The target was a lipoate--protein ligase from Thermoprotei.

Target sequence: MLRKFVFKAKKGLIRVKVDANGTIHEIQITGDFFIYPEEALPLLEKKLIGTPYEKEEVKRAISSFVRENNVQMPFVTEEDFVRAIMGES

Starting minibinder sequence: RKFLKSMKEEEYKEGGKYLVMGAALLFEDDKGRKKARLRVSIYDKDLDFLYEEAETVPANEKNVEKKLKAFMEEQFKIYKRKNQ

Predicted starting complex, target first:
Amino acid sequence: MLRKFVFKAKKGLIRVKVDANGTIHEIQITGDFFIYPEEALPLLEKKLIGTPYEKEEVKRAISSFVRENNVQMPFVTEEDFVRAIMGES
Amino acid sequence: RKFLKSMKEEEYKEGGKYLVMGAALLFEDDKGRKKARLRVSIYDKDLDFLYEEAETVPANEKNVEKKLKAFMEEQFKIYKRKNQ
Repeated sequence: MLRKFVFKAKKGLIRVKVDANGTIHEIQITGDFFIYPEEALPLLEKKLIGTPYEKEEVKRAISSFVRENNVQMPFVTEEDFVRAIMGES
Repeated sequence: RKFLKSMKEEEYKEGGKYLVMGAALLFEDDKGRKKARLRVSIYDKDLDFLYEEAETVPANEKNVEKKLKAFMEEQFKIYKRKNQ
């Protein structure tokens, strides 16, 4: 099932296009946020493929990815991305 | 690097055919010089992704908003020229 969300974080917007049926099949994360290193974003999208489409599973996947890749996200949080992916306003 | 401030702008172009989202991150580089990373993303009316671009320029708190708006305008013009 294809879903499109725009989540308004405190310092940026996170737009998500996610196709999931039990697990994430495809995902595109774009918007007016910053992430460093910049190549981390496509790698995160790739890592999310195959993740169960459930808040705690998505949260766990993002948290481990951020830690493993030393990701910096000035003025947005991991929870902002989790909420954007899950479609929570 | 030291992250100082961020801001965002959004604009609907051509009667809502396009959504243009811009963001700026003001920071100090390793030599203490203030710069901004400017980003623009363009979406169609269905929120499908069309185009993005980014640039780092000298900037400060007083001029970063103006520089972001100018970057968004220029990049939309470039997008339109390439996609006519």

All structures and binding effects described here were computed rather than measured, so experiments might show something different.

The first candidate changed the binder's Tyr43 to Phe, and was predicted to bind worse than the parent, meaning the best design so far, here the starting one. From the third strand, Tyr43 had rested against the target's Arg15 and Thr30 and hydrogen-bonded to Thr30 and the Gly31 backbone. Phe lacks the hydroxyl for such bonds, a plausible cause, although this candidate could not be placed reliably on the target.

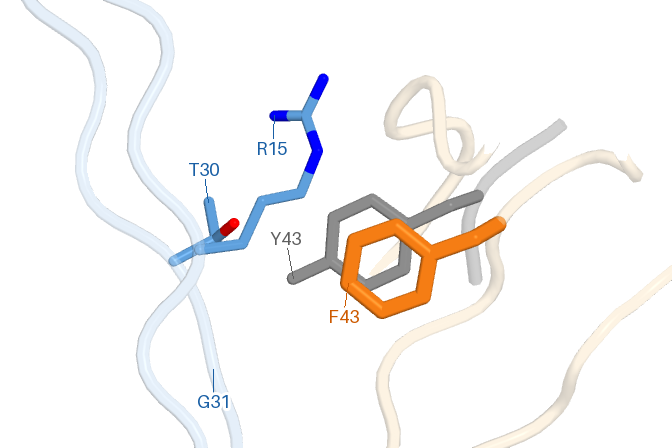
Tyr43 to Phe, with the old side chain in gray, the new one in orange, and the target's Arg15, Thr30 and Gly31 in blue. Only one of the repeated predictions is pictured each time, with dashes for its possible hydrogen bonds; the text follows the consensus of the predictions, so the two can differ.

The predicted binding outcome for Lys5 to Asp, compared with the parent, was a gain. On the binder's first strand, Lys5 had only grazed the target's Phe75, whereas Asp formed a salt bridge with the target's Lys11. Offering an acid to that lysine probably explained the improvement, though the binder's Met21 also gained contact with the target's Asp32. This candidate became the parent.

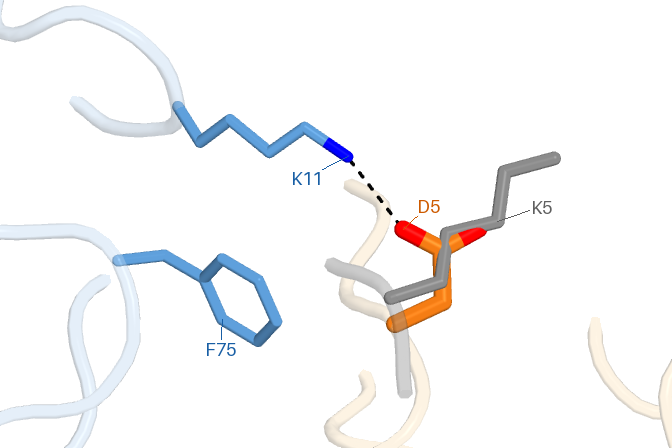
Lys5 to Asp, with the target's Lys11 and Phe75.

Introducing Tyr43 to Ile into the binder decreased its predicted affinity. Ile made only glancing contact with the target's Arg15, giving up the packing against Thr30 and the hydrogen bonds to Thr30 and Gly31. A shorter, branched hydrocarbon apparently could not span the gap that tyrosine had filled, and Tyr43 stayed.

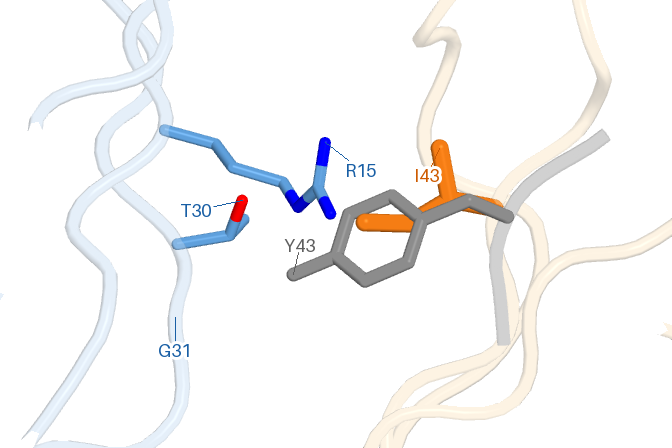
Tyr43 to Ile, beside the target's Arg15, Thr30 and Gly31.

When the replacement was Phe49 to Glu, the binder was expected to bind far worse than the parent. Phe49, in a binder loop, had lain against Gln28 and Thr30 on a target strand. No dependable bound arrangement emerged for Glu, so its contacts were unknown, but a flexible, charged side chain was probably a poor substitute for a broad ring. The replacement was dropped.

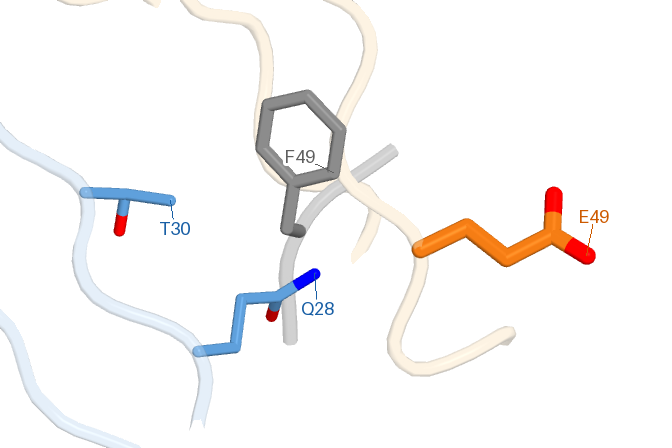
Phe49 to Glu, with the candidate laid onto the parent's pose near the target's Gln28 and Thr30.

For Phe3 to Leu, the computed outcome against the parent was a loss. Phe3, on the binder's first strand, had touched the target's Tyr36, Gln72 and Pro74, while Leu scarcely reached Gln72. The whole binder shifted, gaining contacts that included a salt bridge from its Glu10 to the target's Lys8, but losing the Asp5 bridge to the target's Lys11 and some packing against the target's Asp32. The loss may have reflected this rearrangement more than the missing ring itself. Phe3 was retained.

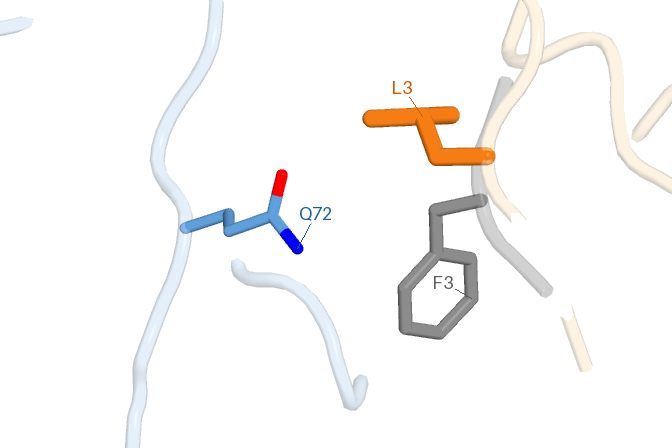
Phe3 to Leu near the target's Gln72, with the old binder laid onto the new pose.

Changing Arg37 to Lys, on the binder's third strand, lowered the modelled affinity. Both side chains leaned on the target's Phe34 and formed a salt bridge with its Glu38, so the contacts did not explain the difference. Conserving the charge was not enough, and the parent kept Arg.

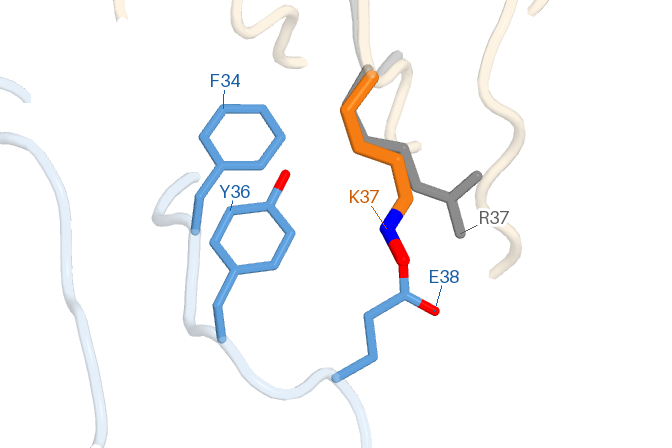
Arg37 to Lys, with the target's Phe34, Tyr36 and Glu38.

With Tyr43 to Val, the binder was predicted to hold the target less well. Like Ile, Val merely brushed the target's Arg15 and lost the hydrogen bonds to Thr30 and Gly31, presumably for want of both reach and a hydroxyl. Changes elsewhere were mixed: the binder's Asp46 gained a backbone hydrogen bond to the target's Lys4, Glu10 met the target's Leu13 but approached the like-charged Asp32, and the binder's Met21 left that same aspartate. The parent stood.

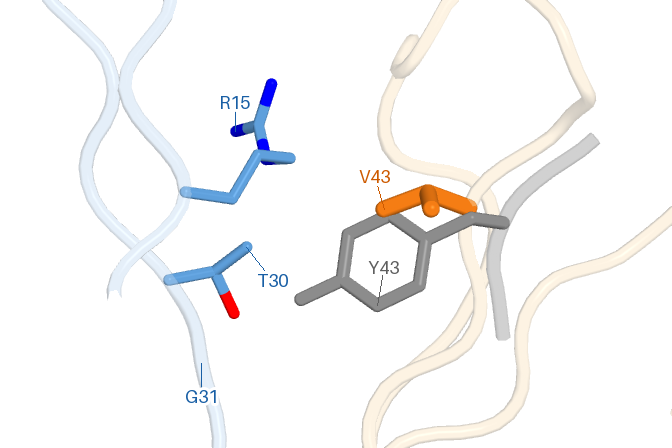
Tyr43 to Val, beside the target's Arg15, Thr30 and Gly31.

The predicted result of Asp48 to Ser, relative to the parent, was a loss. From a binder loop, Asp48 had formed a salt bridge with the target's Lys4; neutral Ser could not, and only skimmed the target's Arg15. The binder moved, so that its Lys8 and Glu10 found new salt bridges while its Arg1 and Phe3 came away from the target's Tyr36, and Phe3 from Pro74 too. The acid may have helped hold the binder in register, and it was kept.

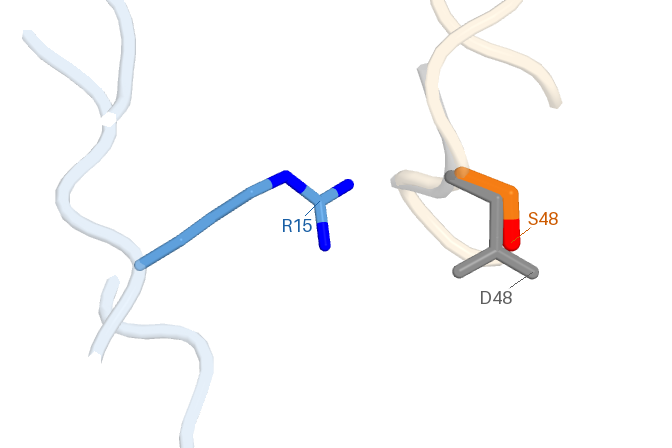
Asp48 to Ser near the target's Arg15, with the old binder laid onto the new pose.

Introducing Arg37 to Pro reduced the binder's computed affinity. Pro still touched the target's Phe34 but could not pair with Glu38. The binder's Arg1 and Asp5 also lost their respective contacts with the target's Tyr36 and Lys11. Besides removing a charge, proline may have disturbed the strand, since it lacks a backbone amide hydrogen. The candidate was set aside.

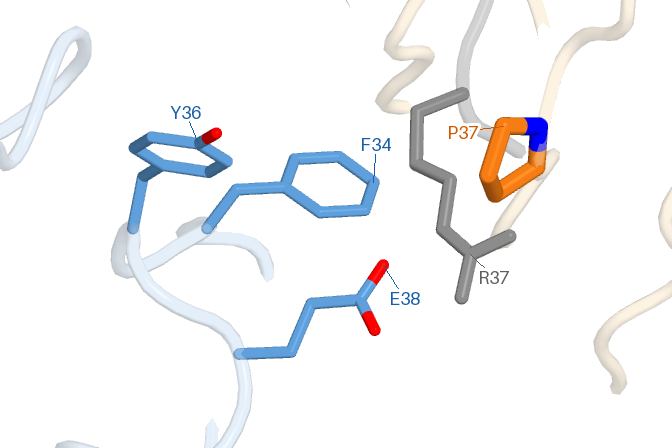
Arg37 to Pro, with the target's Phe34, Tyr36 and Glu38.

Given Ala23 to Ser, on its second strand, the binder was expected to bind worse. Both residues sat against the target's Asp32 and Phe34, so the contacts offered no clear reason. One possibility was that the added hydroxyl was partly buried without a hydrogen-bond partner to repay the loss of water. Ala23 remained.

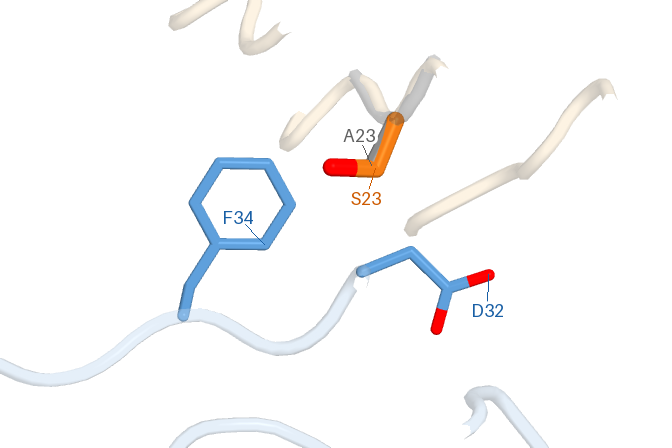
Ala23 to Ser, with the target's Asp32 and Phe34.

Set against the parent, the modelled outcome for Met21 to Glu was a gain. On the binder's second strand, Met had nestled against the target's Leu13 and Asp32. Glu traded that packing for a salt bridge with the target's Arg15, and the backbone of the binder's Asp46 gained a hydrogen bond to the target's Lys4. These attractions seemingly outweighed the cost of placing an acid near Asp32. Glu21 was carried forward alongside Asp5.

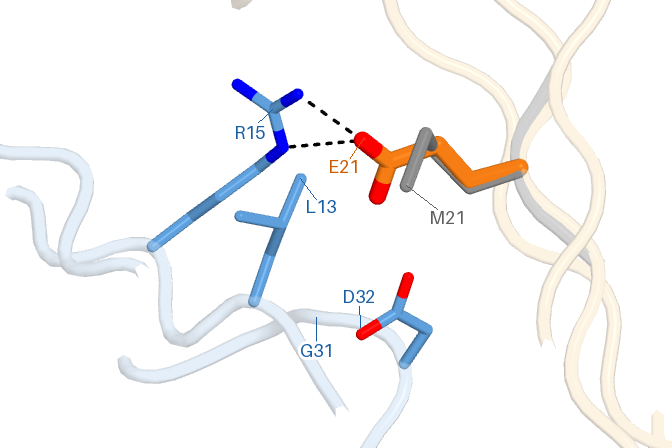
Met21 to Glu, among the target's Leu13, Arg15, Gly31 and Asp32.

Changing the binder's Phe49 to Pro weakened its predicted affinity. Pro met the same target residues as Phe, Gln28 and Thr30, so the partners alone did not account for the result. Its small ring may have covered them less fully, or its rigid backbone may have strained the loop. The parent was unchanged.

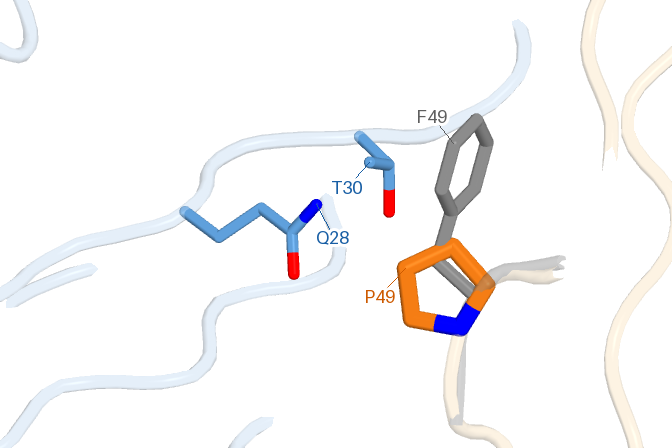
Phe49 to Pro, with the target's Gln28 and Thr30.

With Phe3 to Asn, the binder was predicted to bind about as well as the parent. In this parent Phe3 lay against the target's Tyr36, Pro74 and Phe75, and Asn kept only Pro74. The contacts did not explain why Asn was tolerated when Leu had not been, but the result suggested that an aromatic ring was not essential here. The replacement was not adopted.

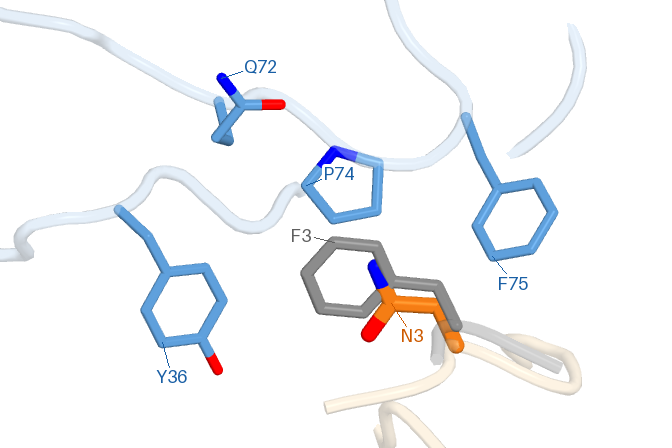
Phe3 to Asn, near the target's Tyr36, Gln72, Pro74 and Phe75.

The computed outcome for Lys8 to Glu, on the binder's first strand, was a large gain over the parent. The old lysine had rested against the target's Asp32. Glu kept that contact, added one with the target's Gly12, and formed a salt bridge with the target's own Lys8. An acid so close to Asp32 would ordinarily be unfavorable, but the new charge pair and closer fit apparently more than compensated. This candidate became the parent.

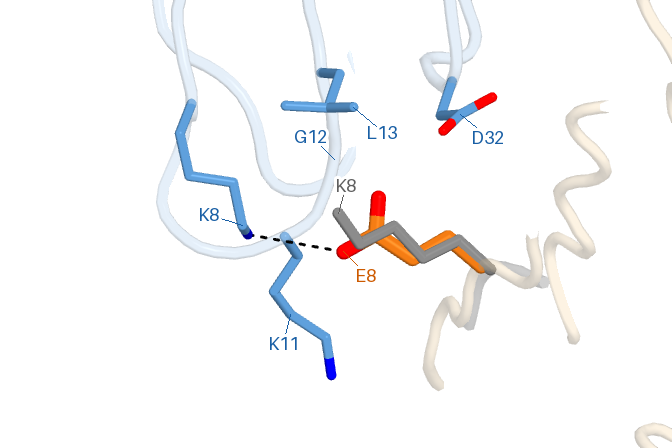
The binder's Lys8 to Glu, with the target's Lys8, Lys11, Gly12, Leu13 and Asp32.

Introducing Tyr43 to Phe into this newer parent sharply decreased its predicted affinity. This time the ring could be placed, and it still lay against the target's Arg15 and Thr30, but the hydrogen bonds to Thr30 and the Gly31 backbone were gone. Because the two side chains differ only by a hydroxyl, this was the clearest sign that those bonds mattered, in keeping with the Ile and Val results. Tyr43 was kept.

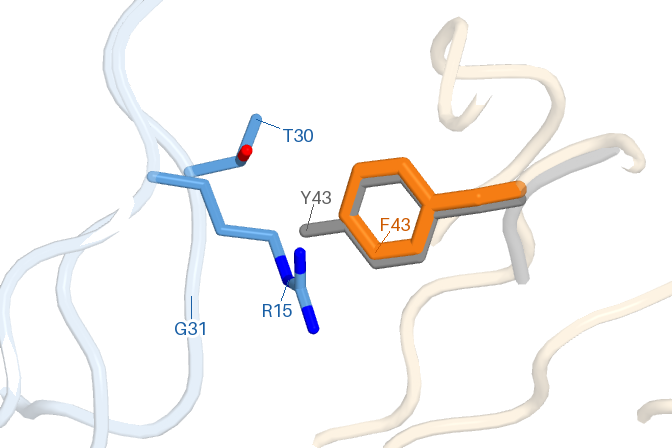
Tyr43 to Phe, beside the target's Arg15, Thr30 and Gly31.

When the replacement was Arg39 to Val, the binder was expected to bind far worse. From the third strand, Arg39 had hydrogen-bonded to the target's backbone at Gly31 and Phe33 while lying along Phe34. The candidate had no trustworthy placement, so the explanation rested on the parent: short, nonpolar Val could presumably neither reach that backbone nor donate side-chain hydrogen bonds to it. Arg39 stayed.

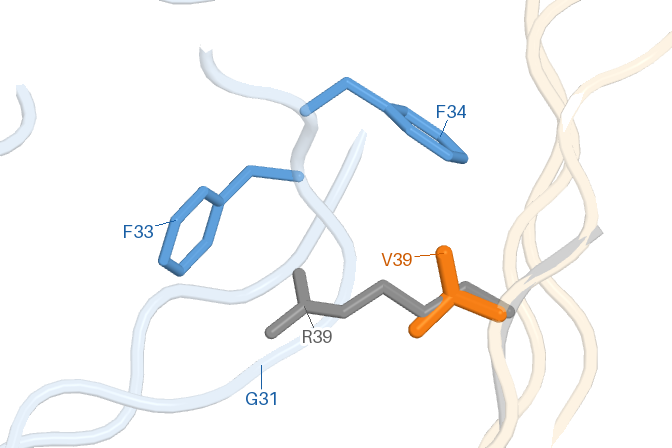
Arg39 to Val, with the candidate laid onto the parent's pose near the target's Gly31, Phe33 and Phe34.

For Phe3 to Trp, the predicted outcome against the parent was a wash. Trp preserved the contacts with the target's Tyr36 and Pro74, reached Phe75, and hydrogen-bonded to Gln72. As with Asn, the extent of contact at this position was a poor guide to the outcome, and the parent kept Phe.

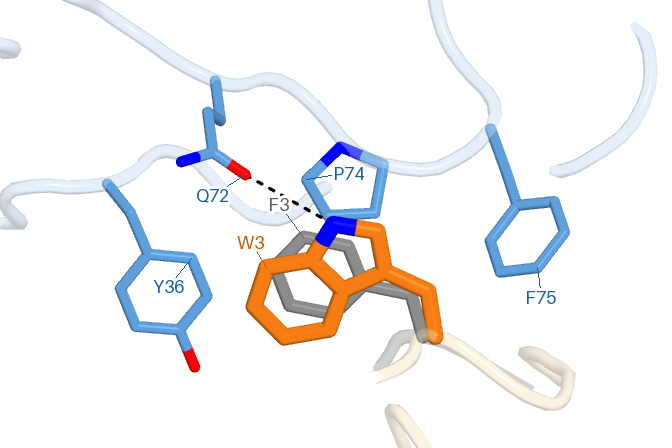
Phe3 to Trp, near the target's Tyr36, Gln72, Pro74 and Phe75.

Introducing Ser6 to Met into the binder increased its modelled affinity. On the first strand, Ser had touched only the target's Phe75. Met kept that contact and extended to the target's Lys11, Asp32 and Phe34. Its long, flexible, nonpolar side chain probably filled space beside the aromatic rings that Ser had left open. The replacement was carried forward.

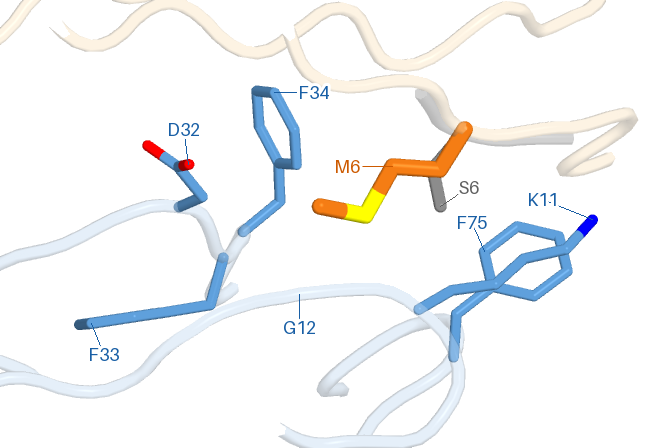
Ser6 to Met, among the target's Lys11, Gly12, Asp32, Phe33, Phe34 and Phe75.

The best design overall combined Lys5 to Asp, Ser6 to Met, Lys8 to Glu and Met21 to Glu. It was predicted to bind far better than the starting design, and its interface was modelled with confidence.

Final sequence: RKFLDMMEEEEYKEGGKYLVEGAALLFEDDKGRKKARLRVSIYDKDLDFLYEEAETVPANEKNVEKKLKAFMEEQFKIYKRKNQ

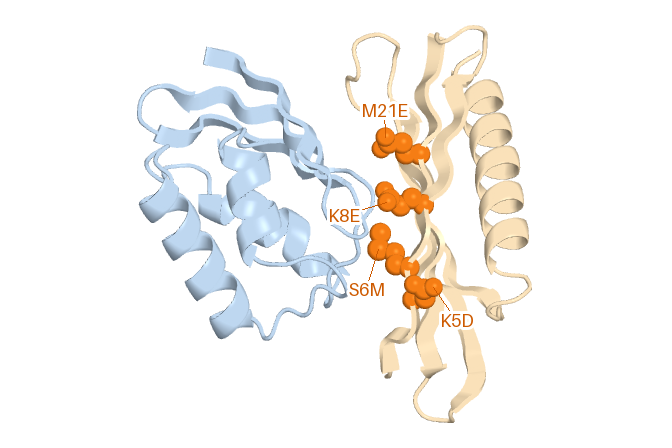
The whole final complex, with the target in pale blue, the binder in pale orange, and the side chains that differ from the start as orange spheres.

Taken together, the predictions favored a binder that hydrogen-bonded to the target's stretch from Thr30 to Phe33 and covered the adjacent Phe34. Binder position 43 called for tyrosine, with both ring and hydroxyl, and position 39 for the reach and hydrogen-bond donors of arginine. Position 49 did best with Phe lying over the target's Gln28 and Thr30. Around the target's Phe34, the preferred binder residues were a long nonpolar Met at 6, a small Ala at 23, and Arg at 37, which also paired with the target's Glu38. The binder's Leu25 shared this patch but was never varied.

The predictions also favored acids facing the target's basic residues: binder Asp5 toward target Lys11, Glu8 toward Lys8, Glu21 toward Arg15, and Asp48 toward Lys4 and Lys17. Proximity to the target's Asp32 appeared tolerable where the acid had a salt bridge of its own. The binder choices to avoid, by these predictions, were Phe, Ile or Val at 43, Val at 39, Glu or Pro at 49, Lys or Pro at 37, and Ser at 23 or 48. Position 3 was more forgiving, accepting Asn or Trp without benefit, although Leu was disfavored there.